# Antibody variants against a Flavobacteriales MerR family regulator

Target sequence: MDTQELIIVEVFCETYQIEMTLFQDLEEFGLIETITQNNTKYIYENELSKIQKILRLQSDLNINNEGIEVVLELLNKIDNLHQEVRYLKNRLDLYE

Starting antibody Fv: VH: EVQLQESGPSLVKPSQTLSLTCSVTGDSYFRGIKSWIRKFPGNKLEYMGYIRKGDKTYYHPSLKSRISITRDTSKNQYYLQLNSVTTEDTATYYCASYKKSVWGAGTTVTVSS VL: DIVLTQSPATLSVTPGDSVSLSCRASQSVTSSLHWYQQKSHESPRLLIKYASQLMSGIPSRFSGSGSGTDFTLSINSVETEDFGMYFCQQRWSAPYTFGGGTKLEIK

Predicted structure:
């Protein structure tokens, strides 16, 4: 797995002191995606930043699952707009 | 009050495609996982699969080659397509949403000649 | 696949009795085991999630316990509206599977 390293969910939750049922509720809602191999549940390492953000929104700010989904959608829209601005600035530099 | 309602044909011939629609009423958009489950004669339940944000899907391995789950959030609907049906696909089909107390009433589909 | 074995298949009781329904998993499902009720001509209703968390609107006479492989749904003082089918479901490992059900019927 050169580009898609896996992290054991149980180890992740223990390391970050996250209740397993909290993690499972987020997974059940569809905010977190996991894979299961040999009765062991994993998350992709490249999803770690997103999962940690979700957990902070839930744990630190007490935002419910629906609100977390909206926040993530808005953050993605902001990222897309930033990329568009950067693209447009690069085009303008070609004419200056 | 959120309600789910399945719609589609009650009789499908073998080798045809079964197409069902789940309509969501009574609330704003549902968020979270949208699922299809079926109940065979004899009370056996099978989780068929789900669709979630980003149109990401999960399908039961035994169905993976012939199942498709899609959605249209502007219509507040999701869909089940099951290709190449046989008499073994005769079942009551349910749609269900993230809040697990919200299942549709179910629609019975018979596959026969 | 994780097999869920429910027992007994049928449980005949009189209203007012207290009962326990069993669900045993072929492998550990941690606490990712859920209980549903399905009455005649109705869709299934979730009673308990994650083995022991009672869903909102479900009477307190229902409770769940267990973890790993052995799970119990308990009904304290069965009421006439409780008769029907009860299913367990695991959502720990795909494919997600259901038990064969326990029929709770009037004696």
């Amino acid at each position: 797995m050169d580009t898609q390293e896996l992290i054991i969910v149980e180890v992740f939750c223990e390391t970050y002191q996250i209740e397993m049922t909290l993690f499972q509720d987020l997974e059940e809602f569809g905010l977190i995606e996991t894979i299961t191999q040999n009765n062991t549940k994993y998350i992709y390492e490249n999803e770690l930043s997103k999962i940690q953000k979700i957990l902070r929104l839930q744990s630190d700010l007490n935002i419910n699952n629906e609100g977390i989904e909206v926040v993530l959608e808005l953050l993605n829209k902001i990222d897309n707009l930033h990329q568009e601005v950067r693209y447009l600035k690069n085009r303008l530099d070609l004419y200056e | 009050e959120v309600q789910l309602q399945e719609s589609g044909p009650s009789l499908v011939k073998p080798s045809q495609t079964l197409s069902l629609t789940c309509s969501v009423t009574g609330d704003s958009y549902f968020r979270g996982i949208k699922s299809w489950i079926r109940k065979f004669p004899g009370n056996k339940l099978e989780y068929m699969g789900y669709i979630r944000k980003g149109d990401k899907t999960y399908y039961h391995p035994s169905l993976k080659s012939r199942i498709s789950i899609t959605r249209d959030t502007s219509k507040n609907q999701y869909y089940l397509q099951l290709n190449s049906v046989t008499t073994e696909d005769t079942a009551t089909y349910y749609c269900a949403s993230y809040k697990k107390s919200v299942w549709g009433a179910g629609t019975t589909v018979t596959v026969s000649s | 696949d994780i097999v869920l074995t429910q027992s007994p298949a049928t449980l005949s009781v009189t209203p007012g009795d207290s009962v326990s329904l069993s669900c045993r998993a072929s492998q550990s499902v941690t606490s990712s085991l859920h209980w549903y009720q399905q009455k005649s001509h109705e869709s299934p209703r979730l009673l308990i999630k994650y083995a022991s968390q009672l869903m909102s609107g479900i009477p307190s006479r229902f409770s769940g316990s267990g973890s790993g492989t052995d799970f119990t749904l308990s009904i304290n003082s069965v009421e006439t509206e409780d008769f029907g089918m009860y299913f367990c479901q695991q959502r720990w490992s795909a494919p997600y599977t259901f038990g064969g059900g326990t029929k709770l019927e009037i004696k």

The target is a MerR family transcriptional regulator from Flavobacteriales, possibly a single domain of it. The site is largely helical and acidic. It runs from Met20 through Glu28 and Phe29 to a loop holding Gly30 and Glu33, and also takes in Glu10, the Asn39 to Lys41 segment, and a helix bearing Glu66 and Glu69.

H: and L: mark the antibody's heavy and light chains, each numbered sequentially, and unprefixed residues belong to the target. Each mutant is compared with its parent, the best design up to that point. All structures and binding effects described here are computed rather than measured.

## 1. H:Arg52 and L:Arg91

The changes are H:arginine 52 to asparagine and L:arginine 91 to aspartate. H:Arg52 forms a salt bridge with Glu33 and a hydrogen bond to the Gly30 backbone, while L:Arg91 pairs with Glu28. Predicted binding is reduced, and the starting design remains the parent. The mutant cannot be placed reliably on the target. An aspartate facing Glu28 could be repelled, but this pair cannot apportion the loss.

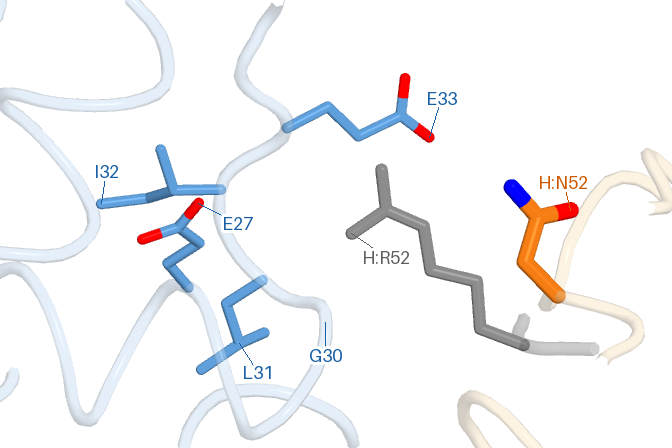
H:arginine 52 to asparagine near Gly30 and Glu33, with the old side chain gray, the new one orange and target residues blue. These views use one predicted model apiece and draw its polar contacts as dashes; only those that persist from model to model count as bonds in the text.

## 2. L:Ser28 and L:Thr30

This mutant combines L:serine 28 to threonine with L:threonine 30 to serine. L:Ser28 hydrogen bonds to Asn39 through its backbone, and L:Thr30 grazes Glu10 and Gln24. Predicted binding is unchanged, so the parent stays. The backbone bond survives and L:Ser30 skims Met20 and Gln24, as might be expected when small hydroxyl residues trade places.

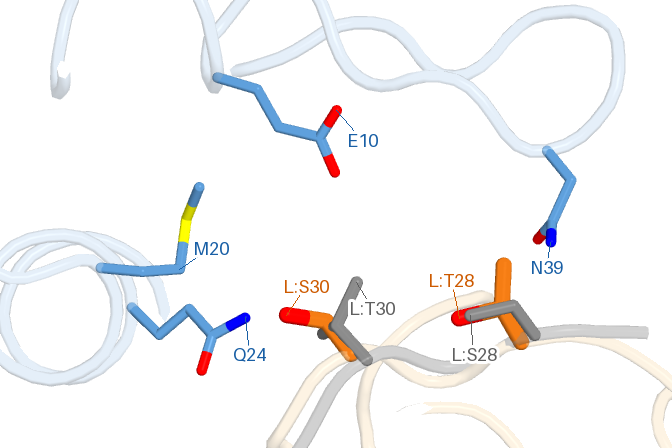
L:serine 28 to threonine and L:threonine 30 to serine, with Glu10, Met20, Gln24 and Asn39.

## 3. H:Gly32 and H:Tyr98

Here the changes are H:glycine 32 to tryptophan and H:tyrosine 98 to tryptophan. The glycine lies at the fringe of Phe29 and Glu69. The tyrosine rests against Glu28 and Phe29 and hydrogen bonds to Asp25 and Asn65. The mutant matches its parent in silico and is set aside. H:Trp32 settles against Phe29, but H:Trp98 only brushes Glu28. H:Arg31 loses its salt bridges while H:Lys53 and H:Lys99 gain new ones, so gains and losses may cancel.

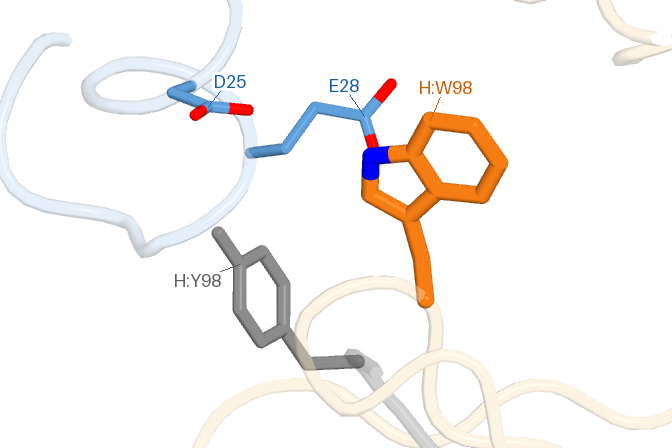
H:tyrosine 98 to tryptophan near Asp25 and Glu28, with the old binder laid onto the new pose.

## 4. H:Ile33 and L:Arg91

H:isoleucine 33 to valine accompanies L:arginine 91 to glycine. The isoleucine lies along Glu28, Phe29 and Gly30, sharing a backbone hydrogen bond with Phe29, and the arginine pairs with Glu28. Predicted binding holds level, and neither change is kept. Valine retains the Phe29 contacts, while glycine gives up the salt bridge. A new pairing of H:Lys99 with Asp25 may compensate.

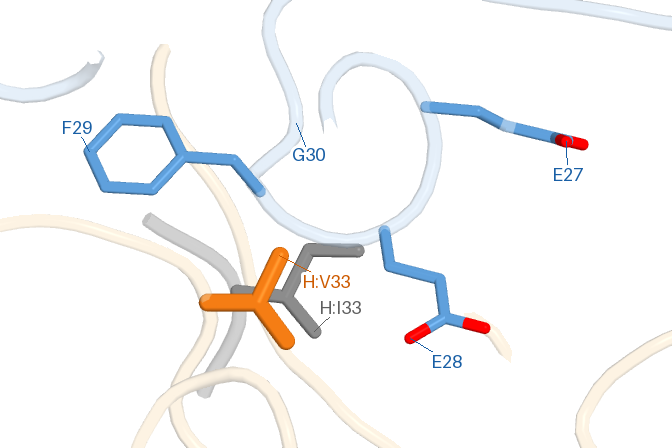
H:isoleucine 33 to valine beside Glu27, Glu28, Phe29 and Gly30.

## 5. H:Ile33

The sole change is H:isoleucine 33 to arginine, replacing the hydrophobic side chain that lies along Glu28 to Gly30. The mutant is predicted to bind better and becomes the parent. H:Arg33 leans against Glu28, forms a salt bridge with it and hydrogen bonds to the Glu27 backbone. A long, positive hydrogen bond donor appears to suit this acidic spot, even though H:Arg31 and H:Arg52 lose some contacts.

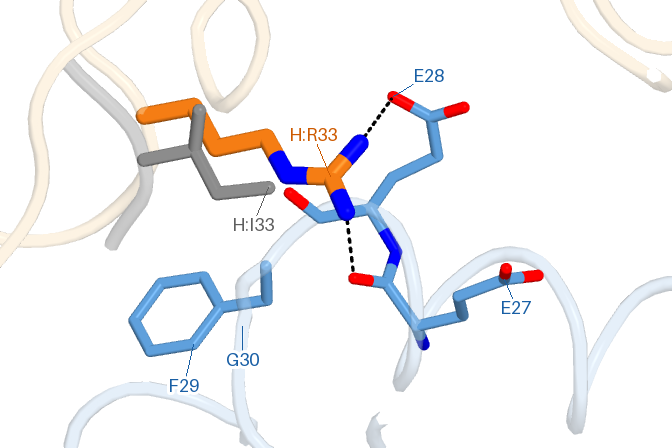
H:isoleucine 33 to arginine beside Glu27, Glu28, Phe29 and Gly30.

## 6. H:Tyr98

H:tyrosine 98 to arginine replaces a ring that now rests against Glu28. Predicted binding is unchanged, and tyrosine stays. H:Arg98 only skirts Phe29 and Asn65, while H:Arg31 regains a salt bridge with Glu73. Positive charge without an acidic partner seems to add little.

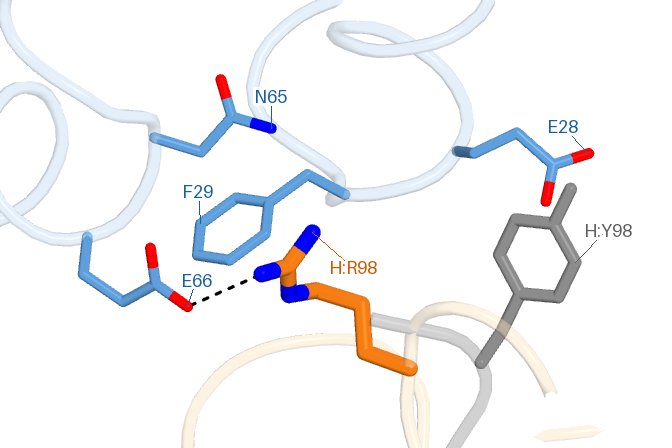
H:tyrosine 98 to arginine among Glu28, Phe29, Asn65 and Glu66.

## 7. L:Ser28 and L:Thr30

The changes are L:serine 28 to asparagine and L:threonine 30 to arginine. In this parent the serine grazes Asn39 and the threonine hydrogen bonds to Gln24. Predicted binding is greatly improved, and both changes carry forward.

L:Arg30 reaches Glu10 to form a salt bridge and also hydrogen bonds to the Asn39 backbone. L:Asn28 bonds to Asn39 through its own backbone. Nearby, L:Tyr50 gains a hydrogen bond to Asp25, and L:Trp92 to the Asn39 backbone. The light chain appears to seat more firmly as a whole, though this mutant alone cannot divide the credit.

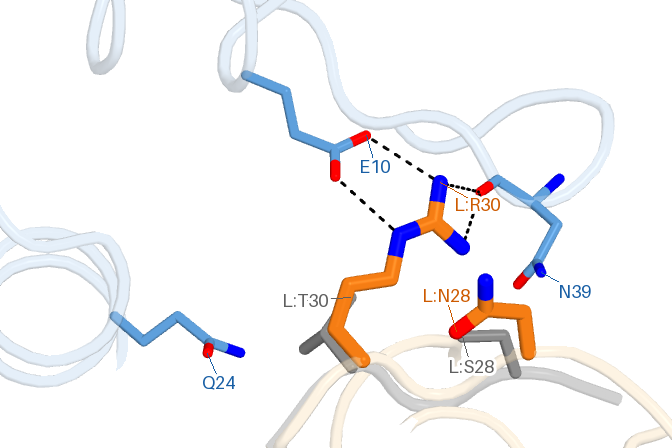
L:serine 28 to asparagine and L:threonine 30 to arginine, with Glu10, Gln24 and Asn39.

## 8. L:Gln27

L:glutamine 27 to leucine alters a residue in faint contact with Asn39. The mutant is predicted to bind about as well as its parent, and glutamine is retained. Leucine lies closer against Asn39, but a hydrophobic contact with a polar loop residue probably offers little.

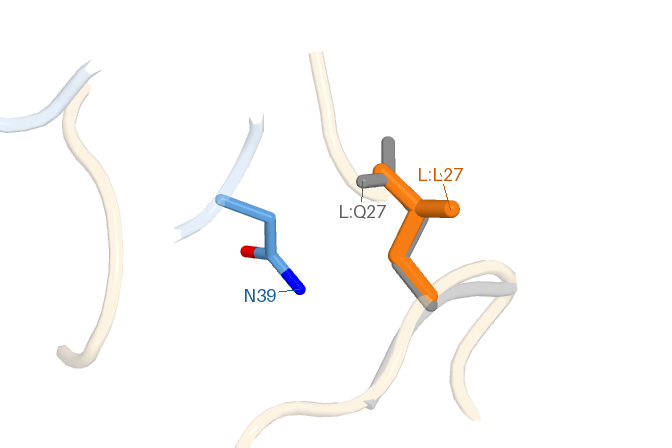
L:glutamine 27 to leucine next to Asn39.

## 9. H:Arg31 and H:Lys99

This mutant joins H:arginine 31 to serine with H:lysine 99 to asparagine. The arginine lies against Phe29 and Glu66, and the lysine forms a salt bridge with Glu66. It outperforms the parent in silico and takes its place.

H:Ser31 hydrogen bonds to Glu66, while H:Asn99 makes only glancing contact and H:Lys53 loses its bridge to Glu73. H:Tyr29 now lies against Glu66 and Glu69 and hydrogen bonds to the latter. Shorter side chains may let the tyrosine approach this helix, but neither change can be credited separately.

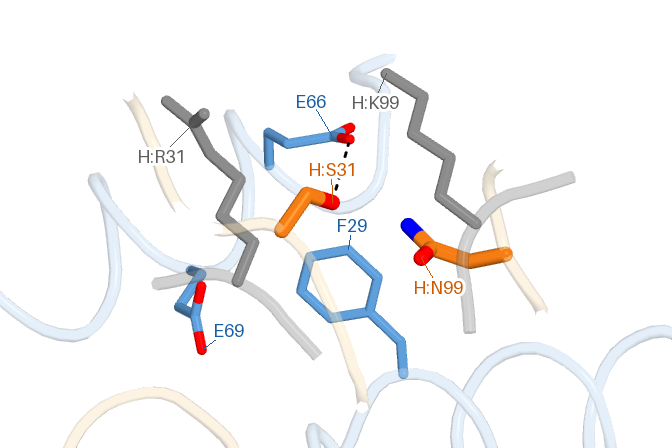
H:arginine 31 to serine and H:lysine 99 to asparagine, with Phe29, Glu66 and Glu69.

## 10. L:Arg30

L:arginine 30 to glutamate reverses the charge of the residue linking Glu10 and the Asn39 backbone. The mutant is predicted to bind worse, so arginine stays. Those links disappear, L:Glu30 sits near the like charge of Glu10, and L:Trp92 loses its bond to the Asn39 backbone. Lost attraction and added repulsion probably both contribute.

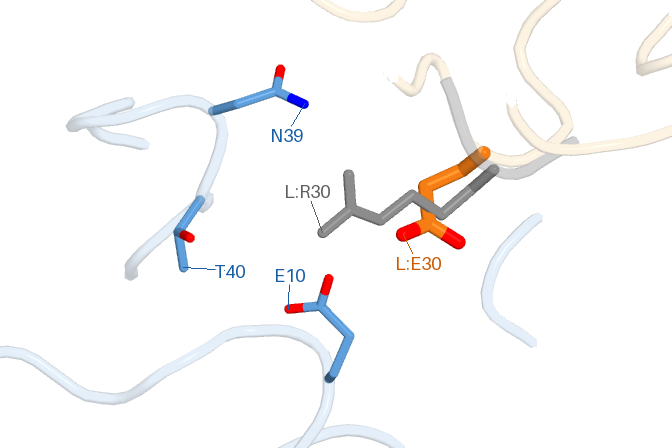
L:arginine 30 to glutamate near Glu10, Asn39 and Thr40.

## 11. L:Asn28

L:asparagine 28 to glycine removes the side chain of a residue whose backbone bonds to Asn39. Predicted binding is unchanged, and the parent stands. Glycine makes the same bond, suggesting that the side chain matters little and that L:Arg30 supplies most of the gain in mutant 7.

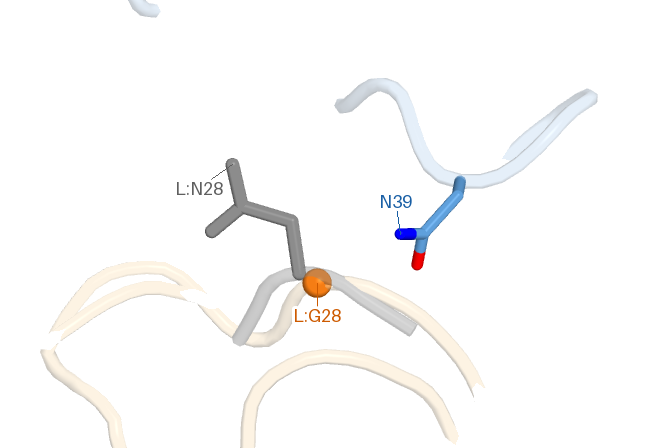
L:asparagine 28 to glycine next to Asn39.

## 12. L:Ser32 and L:Ser93

The changes are L:serine 32 to arginine and L:serine 93 to alanine. L:Ser32 hydrogen bonds to Gln24, and L:Ser93 brushes Thr36 and Asn39. The mutant ties with its parent in silico and is not kept. L:Arg32 forms salt bridges with Glu27 and Glu28, while L:Ala93 has no persistent contact. However, the arginine approaches the positive Lys41, and L:Trp92 pulls away from Glu10 and Gln24, which may offset the new bridges.

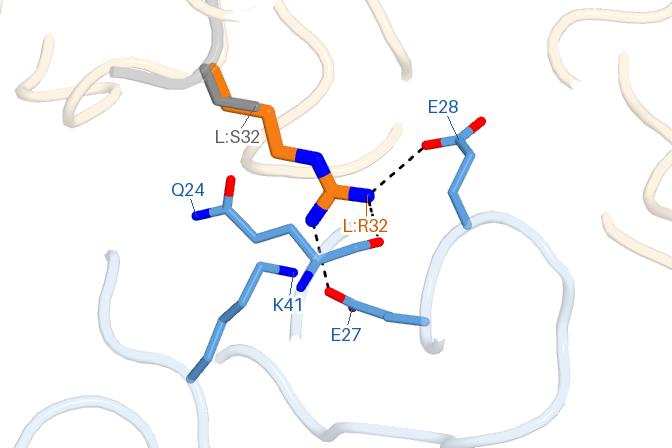
L:serine 32 to arginine among Gln24, Glu27, Glu28 and Lys41.

## 13. H:Arg52

H:arginine 52 to asparagine now appears alone, at the residue that engages Gly30 and Glu33. Predicted binding stays level, and the parent keeps its arginine. Asparagine makes no lasting contact, so these interactions seem dispensable. That points to L:Asp91 as the likelier liability in mutant 1, although the parents differ.

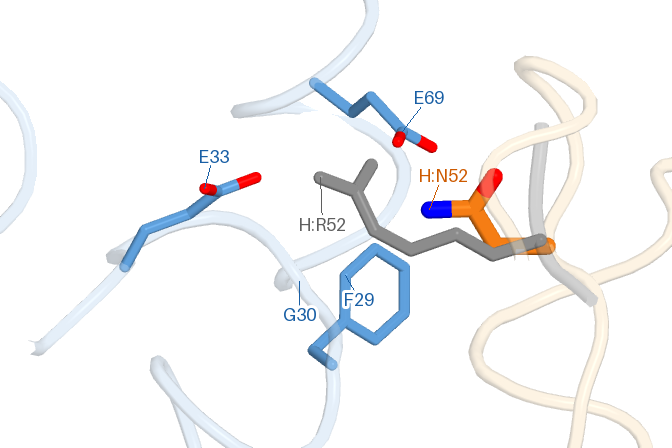
H:arginine 52 to asparagine, with Phe29, Gly30, Glu33 and Glu69.

## 14. H:Gly32 and L:Arg91

H:glycine 32 to alanine is paired with L:arginine 91 to serine. The glycine grazes Phe29, and the arginine forms a salt bridge with Glu28. The mutant underperforms in silico and is dropped. Alanine meets Phe29, and serine hydrogen bonds to Glu28. H:Ser31 shifts from Glu66 to Glu69, and H:Tyr29 loses its hydrogen bond. Since mutant 4 tolerates losing the same salt bridge, the heavy chain rearrangement may matter, but the cause is unresolved.

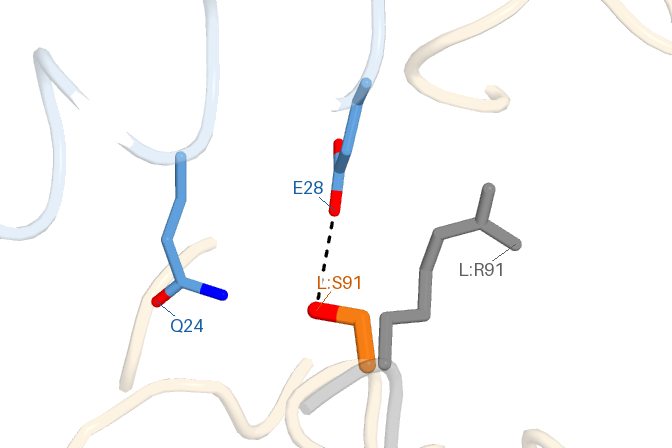
L:arginine 91 to serine near Gln24 and Glu28.

## 15. H:Arg33 and L:Arg30

The changes are H:arginine 33 to glutamine and L:arginine 30 to leucine. These arginines pair with Glu28 and Glu10, respectively, and bond to the target backbone. Predicted binding is reduced, leaving the parent in place. Glutamine still touches Glu28 and bonds to its backbone, while leucine turns to Met20. H:Arg52 also loses its polar contacts. The missing positive charges are a likely cause, though their shares are unknown.

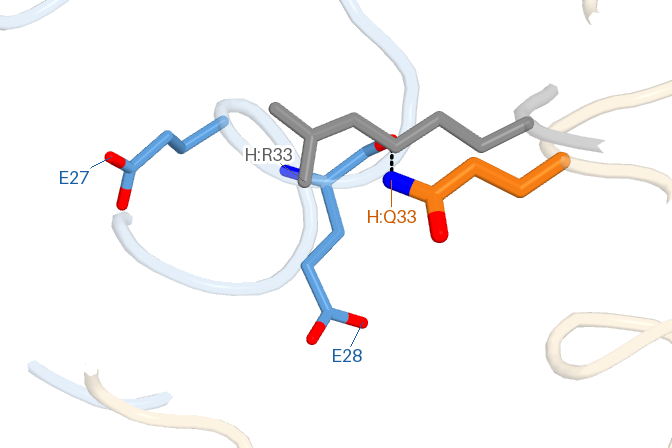
H:arginine 33 to glutamine beside Glu27 and Glu28.

## 16. L:Ser32 and L:Tyr50

L:serine 32 to arginine comes with L:tyrosine 50 to histidine. The serine bonds to Gln24, while the tyrosine covers Thr21, Gln24 and Asp25 and hydrogen bonds to Asp25. This mutant is predicted to bind worse and is discarded. L:Arg32 pairs with Glu28, and L:Trp92 again withdraws from Glu10 and Gln24. Histidine keeps the Asp25 bond but lies closely against Thr21 alone. Comparison with mutant 12 suggests the smaller ring is costly, though it is never tested by itself.

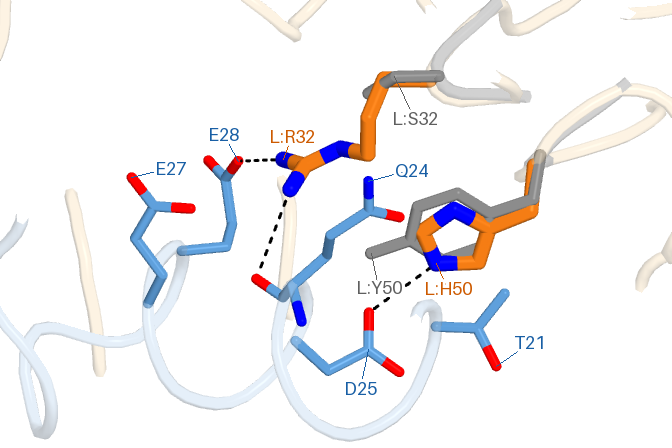
L:serine 32 to arginine and L:tyrosine 50 to histidine, with Thr21, Gln24, Asp25, Glu27 and Glu28.

## 17. H:Ser31

H:serine 31 to alanine removes the hydroxyl from a residue that hydrogen bonds to Glu66. Predicted binding is unchanged, and serine stays. Alanine nestles against Phe29 and Glu66, and H:Asn99 moves against Phe29. Small size may count for more here than the hydrogen bond.

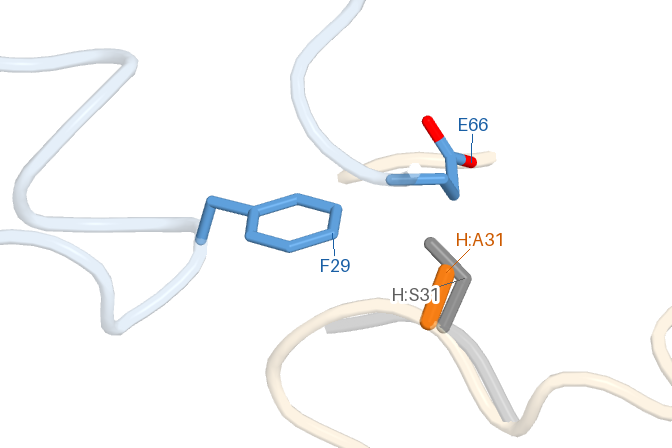
H:serine 31 to alanine beside Phe29 and Glu66.

## The resulting design

The best design overall is mutant 9, which carries H:Ser31, H:Arg33, H:Asn99, L:Asn28 and L:Arg30. It is predicted to bind far better than the starting antibody, with a confidently modelled interface.

Final sequence: VH: EVQLQESGPSLVKPSQTLSLTCSVTGDSYFSGRKSWIRKFPGNKLEYMGYIRKGDKTYYHPSLKSRISITRDTSKNQYYLQLNSVTTEDTATYYCASYNKSVWGAGTTVTVSS VL: DIVLTQSPATLSVTPGDSVSLSCRASQNVRSSLHWYQQKSHESPRLLIKYASQLMSGIPSRFSGSGSGTDFTLSINSVETEDFGMYFCQQRWSAPYTFGGGTKLEIK

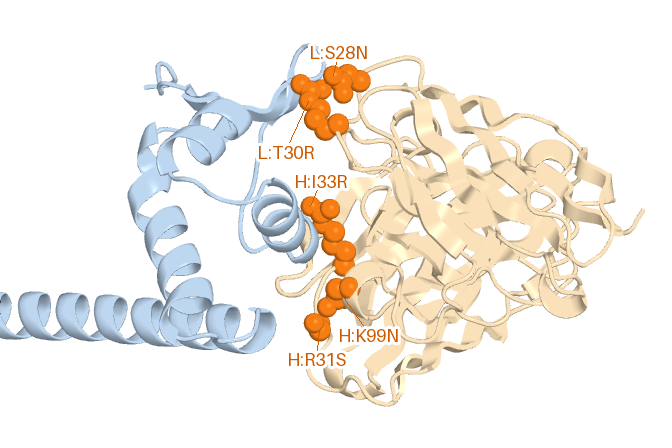
The whole final complex, with the target pale blue, the binder pale orange and side chains that differ from the start as orange spheres.

## What this target wants

The predictions favor arginine where it can reach both a carboxylate and the target backbone: H:Arg33 at Glu27 and Glu28, and L:Arg30 between Glu10 and Asn39. They also favor a small residue at H:31, seen alongside H:Asn99, with H:Tyr29 lying against the Glu66 to Val70 helix and H:Lys100 pairing with Glu66.

Aromatic residues supply much of the remaining modelled interface. L:Tyr50 covers Thr21, Gln24 and Asp25, while L:Trp92, never varied, spans Glu10, Met20, Gln24, Asn39 and Lys41. L:27, L:28, H:52 and H:98 tolerate the replacements tried in at least one parent.

The predictions argue against acidic side chains at L:30 and probably L:91, against neutralizing H:Arg33 and L:Arg30 together, and tentatively against shrinking L:Tyr50. Extra positive charge brings no predicted gain when it lacks a partner, as at H:98, or comes with lost L:Trp92 contacts, as at L:32.